# Shaping a minibinder against a Sphingopyxis aldehyde dehydrogenase

The target is an aldehyde dehydrogenase from an unclassified Sphingopyxis, possibly a single domain of it: MDAKHRADRWRAFYEEEGGLRDCLTILRRAYFERAAELGVKDTAGLQKLSIASKLVEELDRHAQNIIASGDIAGQQKEHLARIEKVGRFW

The starting binder has 87 residues: EEEEEEEEEEEEELEEEAEELSESSKVLRTLIPILRKLSSKSFKKRILDLSDGDAPDAKKFMEILKQLRKVNVEIVREYIEELKKNQ

This is the structural model for those sequences.
């Protein structure tokens, strides 16, 4: 299977309007605004918001890793093709 | 399967209650549509299709998403309780 193709599909989903990036951005903002509504004495509520925020970042990082791994695979394929071409002349 | 359906039904009831209270909270009005979207079957199907079904990357993403859904239910439930207490 084609890791570059999968990465391209994930990128489209991530970047489209109302897609993953937009959802995660909205969640980050909502958690931040909720934390500002809570007082410093509401440690349980703030801890849950911190956990939710970390999970949002994990989702974001995971999606970006899928996208990046396909880009790296494509670049390595092109790099190896260039090396093989040069090696033939040598 | 039957457990997942019951959890979805309970989440829908919680989201409906939160939506009724959302006029008093910008945070809830922002949060509820996104939580509904992330919990939807179409969103789950989209993730699986993007990774050709049960690829390891899709499994990990769905595991993290499941954890996020559970924490969000707790956040919304506590917020609803707070709003009702302040009536």
């Amino acid at each position: 299977m084609d890791a570059k193709h999968r990465a391209d599909r994930w990128r489209a989903f991530y970047e489209e309007e109302g897609g993953l990036r937009d959802c995660l951005t909205i969640l980050r903002r909502a958690y931040f605004e909720r934390a500002a509504e809570l007082g410093v004495k509401d440690t349980a509520g703030l801890q849950k918001l911190s956990i939710a925020s970390k999970l949002v970042e994990e989702l974001d990082r995971h999606a970006q890793n899928i996208i990046a791994s396909g880009d790296i695979a494509g670049q390595q394929k092109e790099h190896l093709a260039r090396i093989e071409k040069v090696g033939r002349f040598w | 399967e039957e457990e997942e359906e019951e959890e979805e039904e309970e989440e829908e009831e919680l989201e409906e209650e939160a939506e009724e209270l959302s006029e008093s909270s910008k945070v809830l009005r922002t949060l509820i549509p996104i939580l509904r979207k992330l919990s939807s079957k179409s969103f789950k199907k989209r993730i699986l299709d993007l990774s050709d079904g049960d690829a390891p990357d899709a499994k990990k993403f769905m595991e993290i998403l499941k954890q996020l859904r559970k924490v969000n239910v707790e956040i919304v439930r506590e917020y609803i309780e707070e709003l009702k207490k302040n009536q």

The site is largely helical. The target offers a hydrophobic surface running from Trp10 and Phe13 past Leu20, Leu27 and Tyr31 to Ala52, Leu55, Val56 and Leu59, bordered by charged residues such as Glu16, Arg34 and Lys48. The binder covers it with helices 2, 3 and 4. All structures and binding effects here are computed predictions, with nothing measured experimentally. Substitutions always refer to the binder.

## Design 1

Arg46Gly, Phe61Leu and Leu68Lys come together. On the target, the arginine pairs with Glu16, the phenylalanine sits among Trp10, Leu20, Leu59 and His62, and the leucine covers Ala52, Leu55 and Val56.

The predicted effect is strongly negative, so the start remains the running best. The binder cannot be placed reliably, leaving its new contacts unknown. Disturbing a salt bridge and the hydrophobic center together probably costs too much.

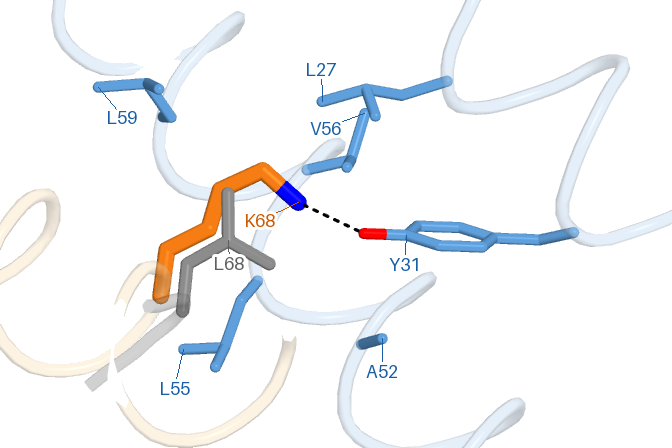
Leu68Lys near target Ala52, Leu55 and Val56, with the old side chain gray, the new one orange and target residues blue. In every panel, a dashed line is a polar contact in that particular model; the text goes by what most predictions agree on, which may be fewer bonds.

## Design 2

Ile47Tyr, Asp49Tyr and Glu78Ala replace, respectively, an isoleucine against target Trp10 and Phe13, an aspartate whose backbone hydrogen-bonds to target Arg9, and a glutamate paired with target Lys48.

The predicted effect is neutral, and nothing is kept. Binder Tyr47 only grazes target Trp10, and the salt bridge disappears. The backbone bond survives, as it needs no particular side chain.

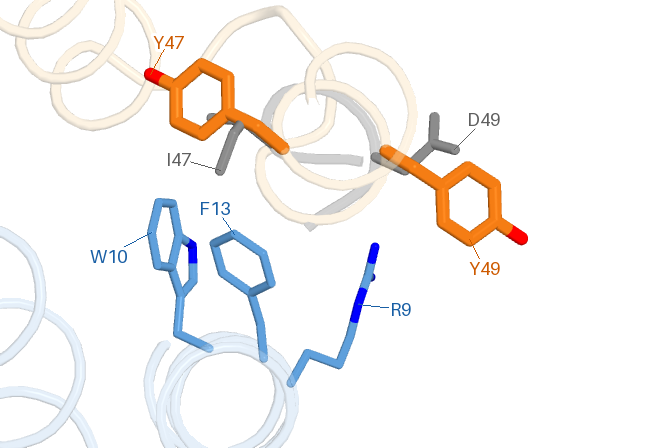
Ile47Tyr and Asp49Tyr beside target Arg9, Trp10 and Phe13.

## Design 3

Ile34Gly removes a side chain lying on target Cys23, Ile26 and Leu27. With it come Asp52Gly in a peripheral loop, Ile75Ser against target Lys48 and Leu49, and Glu78Leu at the neighboring salt bridge.

This set has a negative predicted effect and is dropped. All the new residues make only faint contact, and lost hydrophobic packing at binder positions 34 and 75 is a plausible cause.

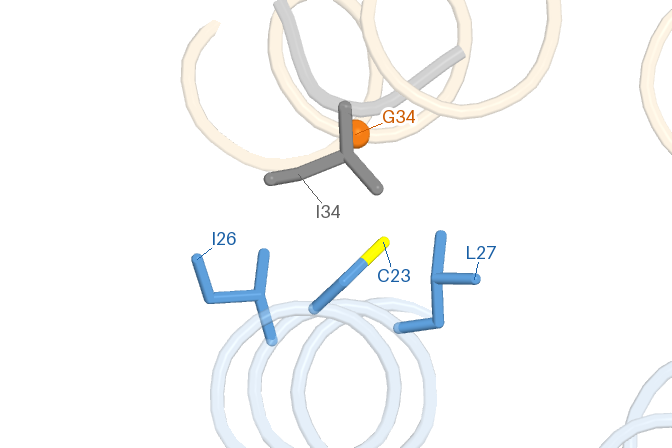
Ile34Gly facing target Cys23, Ile26 and Leu27.

## Design 4

Leu50Asn alters a contact with target Arg9, Trp10 and Phe13, Asp52Ser changes the loop, and Leu68Lys revisits the patch around target Val56.

The predicted effect is negative, and the start stays. Binder Asn50 loses target Phe13, while Ser52 meets target Met1. Binder Lys68 lies along the patch and hydrogen-bonds to target Tyr31, which may not repay the cost of burying its charge.

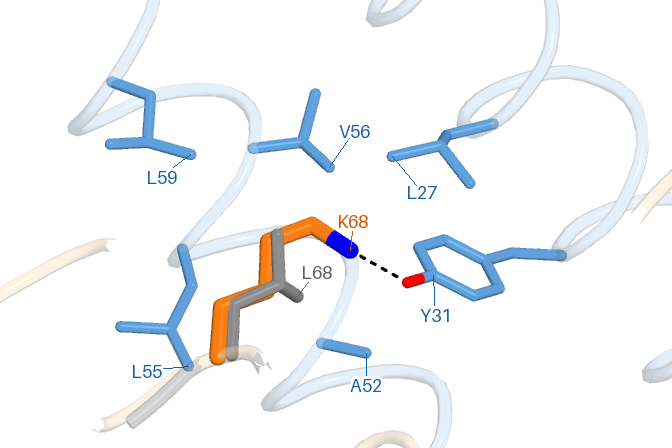
Leu68Lys among target Tyr31, Leu55, Val56 and Leu59.

## Design 5

Arg46Glu and Glu82Pro replace the salt-bridge partners of target Glu16 and Arg34. They accompany Asp49Glu beside target Arg9 and Leu68Tyr over target Ala52, Leu55 and Val56.

The prediction hardly moves, so none is retained. Both bridges go, and binder Glu46 faces a like charge, but Tyr68 reaches target Leu27 and hydrogen-bonds to target Tyr31. Either gains offset losses, or these bridges matter little.

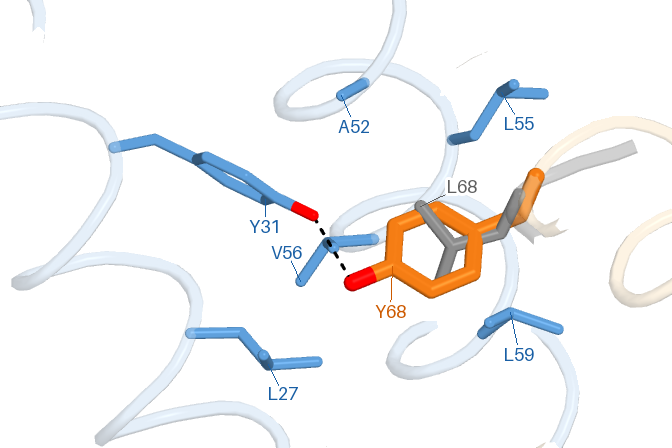
Leu68Tyr with target Leu27, Tyr31, Leu55 and Val56.

## Design 6

Phe61Leu changes the ring between target Trp10, Leu20, Leu59 and His62. Gln67Ile alters a contact with target Leu55, while Glu74Lys and Glu78Tyr replace the acids beside target Lys48.

A large negative effect is predicted, and the set is discarded. Binder Leu61 falls short of target Leu20, and Lys74 scarcely meets target Lys48, although Tyr78 hydrogen-bonds to target Asp42. An underfilled pocket and a less complementary charge could both contribute.

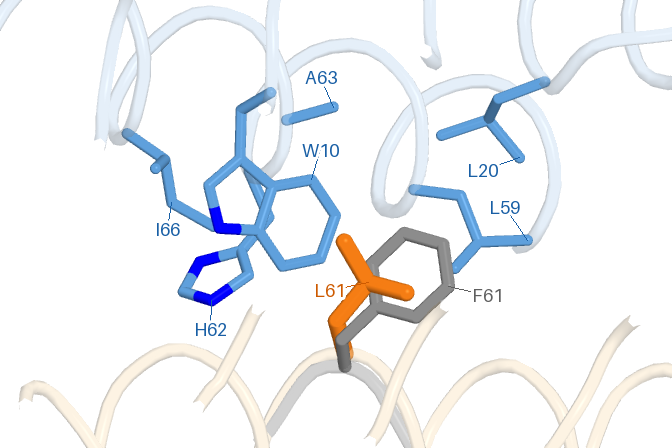
Phe61Leu surrounded by target Trp10, Leu20, Leu59 and His62.

## Design 7

Ser24Asp changes a loop residue with no lasting target contact. Leu50Ala trims the leucine on target Arg9, Trp10 and Phe13, and Glu78Ala removes the acid paired with target Lys48.

The predicted effect is positive, and this becomes the running best. Binder Ala50 still meets target Arg9 and Trp10, while Asp24 and Ala78 hold no steady contact. The contacts do not explain the gain, and no substitution can be credited alone.

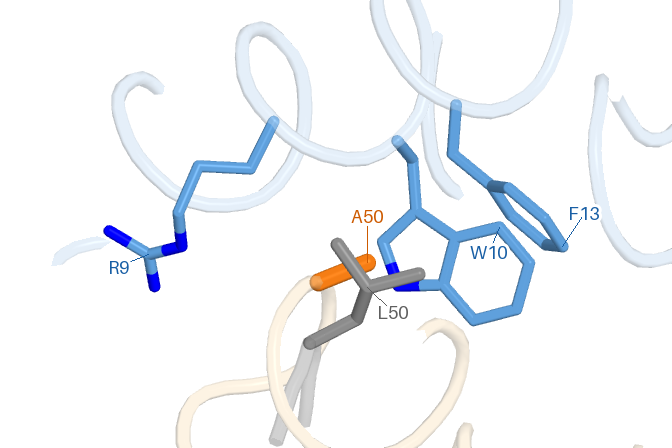
Leu50Ala against target Arg9, Trp10 and Phe13.

## Design 8

Asp57Trp replaces a residue that pairs with target Arg6 and makes a backbone hydrogen bond to target His62. Gln67Tyr and Leu68Phe enlarge side chains resting on target Leu55.

Relative to design 7, the predicted effect is negative, so all are dropped. Binder Phe68 spreads onto target Leu27, Tyr31 and Leu59, but Trp57 loses the aspartate's polar interactions. That loss, or crowding by the added rings, may outweigh the broader packing.

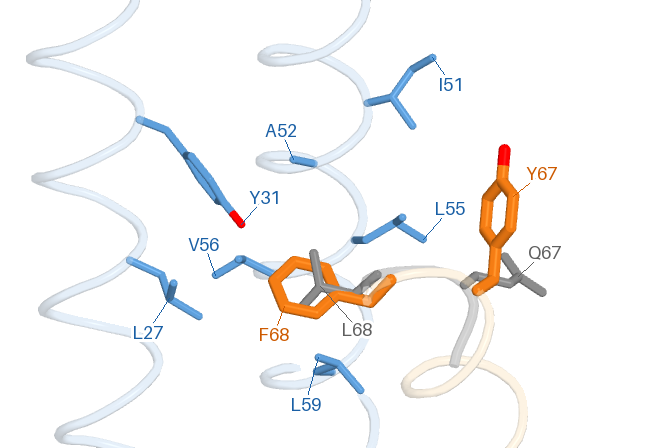
Leu68Phe and Gln67Tyr near target Leu27, Tyr31, Leu55 and Leu59.

## Design 9

Lys37Leu replaces a lysine that lies on target Cys23 and hydrogen-bonds to the backbone of target Gly18. Ala50Val and Asp52Asn sit near target Arg9, and Ile64Leu against target Glu58 and Leu59.

Their joint predicted effect is negative, leaving design 7 in place. Binder Val50 reaches target Phe13, but Leu37 cannot make the lysine's bond, and binder Ser51 loses its own to target Trp10. These polar losses may contribute.

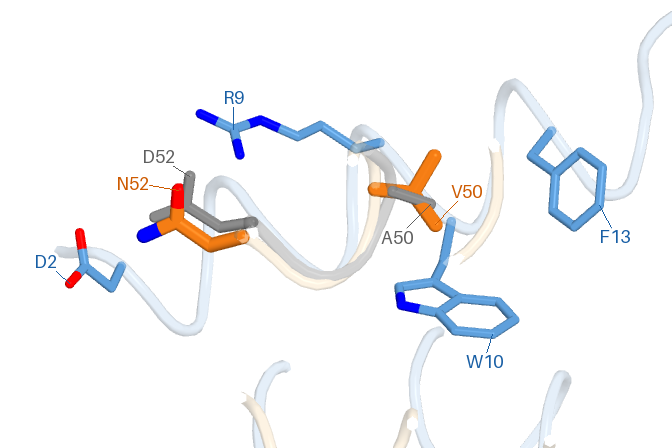
Ala50Val and Asp52Asn beside target Arg9, Trp10 and Phe13.

## Design 10

Lys37Arg changes the donor to target Gly18, Phe61Pro the ring in the target's Trp10 pocket, and Leu68Ala the leucine over target Ala52, Leu55 and Val56.

The effect is predicted to be negative, and nothing carries forward. Binder Arg37 preserves the lysine's contacts, but Pro61 loses target Leu20 and Leu59, and Ala68 keeps only target Leu55. The hydrophobic center is probably underfilled, and proline may also distort helix 4.

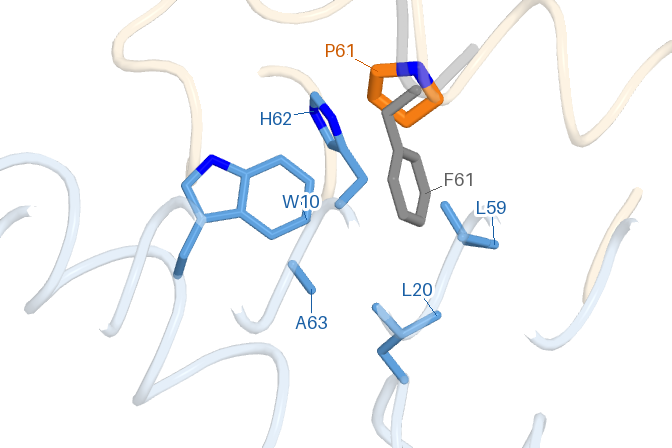
Phe61Pro among target Trp10, Leu20, Leu59 and His62.

## Design 11

Lys37Leu, near target Gly18, returns with Ile47Leu at target Trp10 and Phe13. Tyr79Arg replaces a ring that rests on target Arg34 and hydrogen-bonds to target Glu37.

Design 7 stays, because the predicted effect is negative. Binder Leu47 keeps the isoleucine's partners, but the hydrogen bonds from positions 37 and 79 vanish. Binder Arg79 also sits near target Arg34, where repulsion is likely.

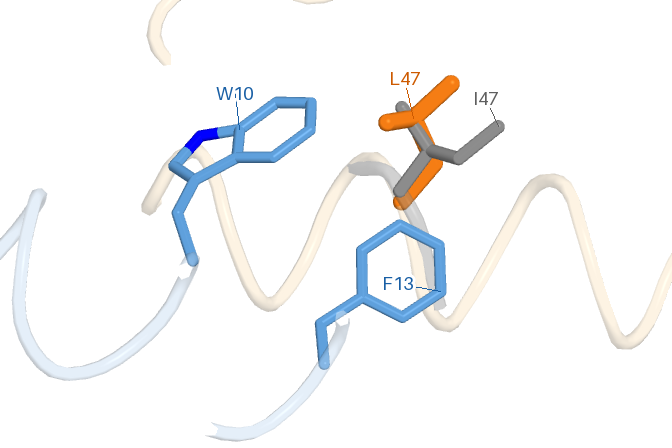
Ile47Leu against target Trp10 and Phe13.

## Design 12

Ile34Glu puts an acid where isoleucine meets target Cys23, Ile26 and Leu27, and Ile47Val shortens the side chain on target Trp10 and Phe13. Glu15Ala and Asp54Tyr change residues without stable target contacts.

A positive effect is predicted, and all four enter the running best. Binder Glu34 and Val47 keep their predecessors' partners, the glutamate presumably through its methylenes, while Ala15 and Tyr54 remain unengaged. Binder Val27 gains target Arg34 and binder Leu31 gains target Tyr31, so helix 2 may sit better, though the responsible substitution is unknown.

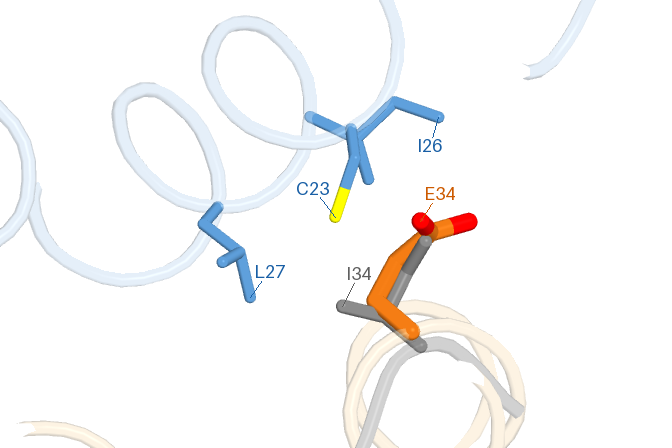
Ile34Glu facing target Cys23, Ile26 and Leu27.

## Design 13

Arg46Trp replaces the partner of target Glu16, Ser51Phe enlarges a residue skimming target Arg6 and Trp10, and Tyr79Gln changes the ring at target Arg34 and Glu37.

The predicted effect is sharply negative, and design 12 stands. Binder Phe51 meets target Trp10 and Ile66, and Gln79 hydrogen-bonds to target Arg34, but the links to target Glu16 and Glu37 disappear. Contacts shift elsewhere too, suggesting that the added bulk on helix 3 displaces the binder.

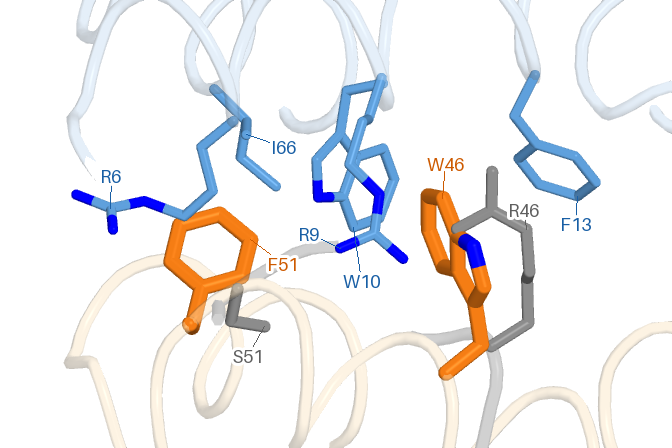
Arg46Trp and Ser51Phe near target Trp10, Phe13 and Ile66, with the old binder superimposed on the new pose.

## Design 14

Val27Ile extends a residue touching target Ala30, Glu33 and Arg34. Ser42Lys lies off the interface, and Ser51Ala changes the serine near target Trp10.

Essentially no effect is predicted, and none is adopted. Binder Ile27 trades target Ala30 for Glu37, and binder Asp52 pairs with target Arg9, while some packing on target Trp10 and Leu59 is lost. These changes may cancel.

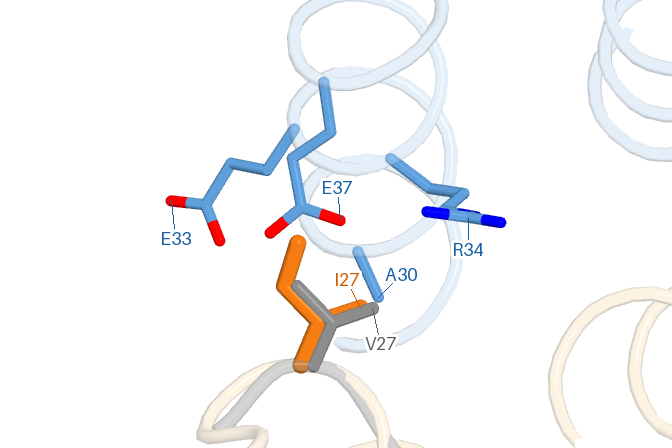
Val27Ile alongside target Ala30, Glu33, Arg34 and Glu37.

## Design 15

Glu34Leu changes the contact with target Cys23, Ile26 and Leu27, Phe61Leu revisits the target's Trp10 pocket, and Ile75Glu replaces the isoleucine on target Lys48 and Leu49.

The combination is rejected, with a strongly negative predicted effect. Binder Leu34 keeps the same neighbors, Glu75 turns to pair with target Arg34, and Leu61 again misses target Leu20. Every design containing Phe61Leu fares far worse, which implicates it without isolating it.

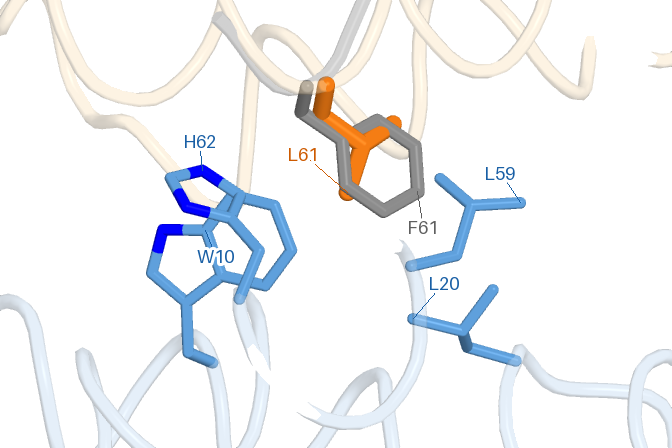
Phe61Leu with target Trp10, Leu20, Leu59 and His62.

## Design 16

Lys37Trp replaces the lysine at target Gly18 and Cys23, Lys60His the one on target His62, and Val71Trp the valine on target Ile51 and Ala52.

The predicted effect is negligible, and the running best is unchanged. Binder Trp37 lies against target Phe13, Gly19 and Cys23, perhaps compensating for the lost hydrogen bond. Binder His60 keeps the lysine's partner, and Trp71 meets target Lys48 and Ile51.

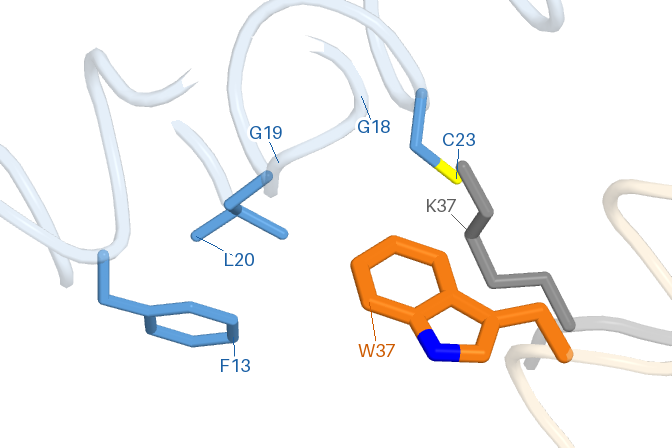
Lys37Trp near target Phe13, Gly18, Gly19 and Cys23.

## What the target wants

Design 12 is the best overall, with a large positive predicted effect relative to the start. It carries Glu15Ala, Ser24Asp, Ile34Glu, Ile47Val, Leu50Ala, Asp54Tyr and Glu78Ala.

Its sequence is: EEEEEEEEEEEEELAEEAEELSEDSKVLRTLIPELRKLSSKSFKKRVLDASDGYAPDAKKFMEILKQLRKVNVEIVRAYIEELKKNQ

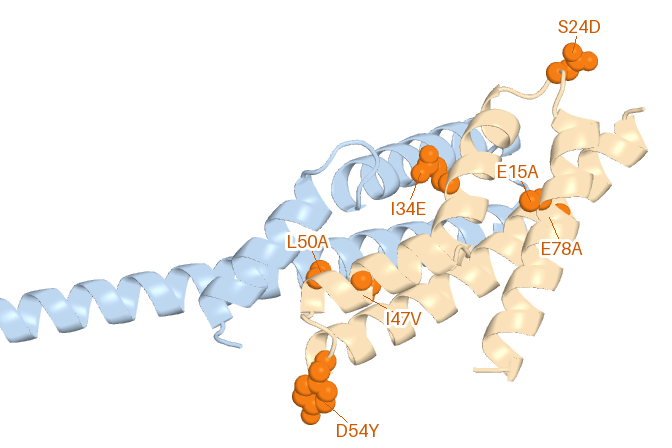
The final complex, with the target pale blue, the binder pale orange and side chains differing from the start as orange spheres.

Because substitutions always come in groups, individual preferences are inferences. The predictions favor a hydrophobic face on binder helix 4, with Phe61 reaching target Leu20, leucine at 68 over target Leu55 and Val56 (tyrosine is tolerated), and Ile75 against target Lys48 and Leu49. They also favor keeping binder Asp57 near target His62 and Tyr79 at target Arg34 and Glu37.

Against target Trp10 and Phe13, compact binder residues such as Val47, Ala50 and Ser51 appear sufficient. Binder position 34 seems to need a side chain that can pack, even a charged one, and position 37 a hydrogen-bond donor or a broad ring. The salt bridges from binder positions 78 and 82 look expendable.

The predictions disfavor shrinking binder Phe61, putting lysine or alanine at 68, making 75 polar, replacing Tyr79, and placing large aromatics at 46 and 51 together.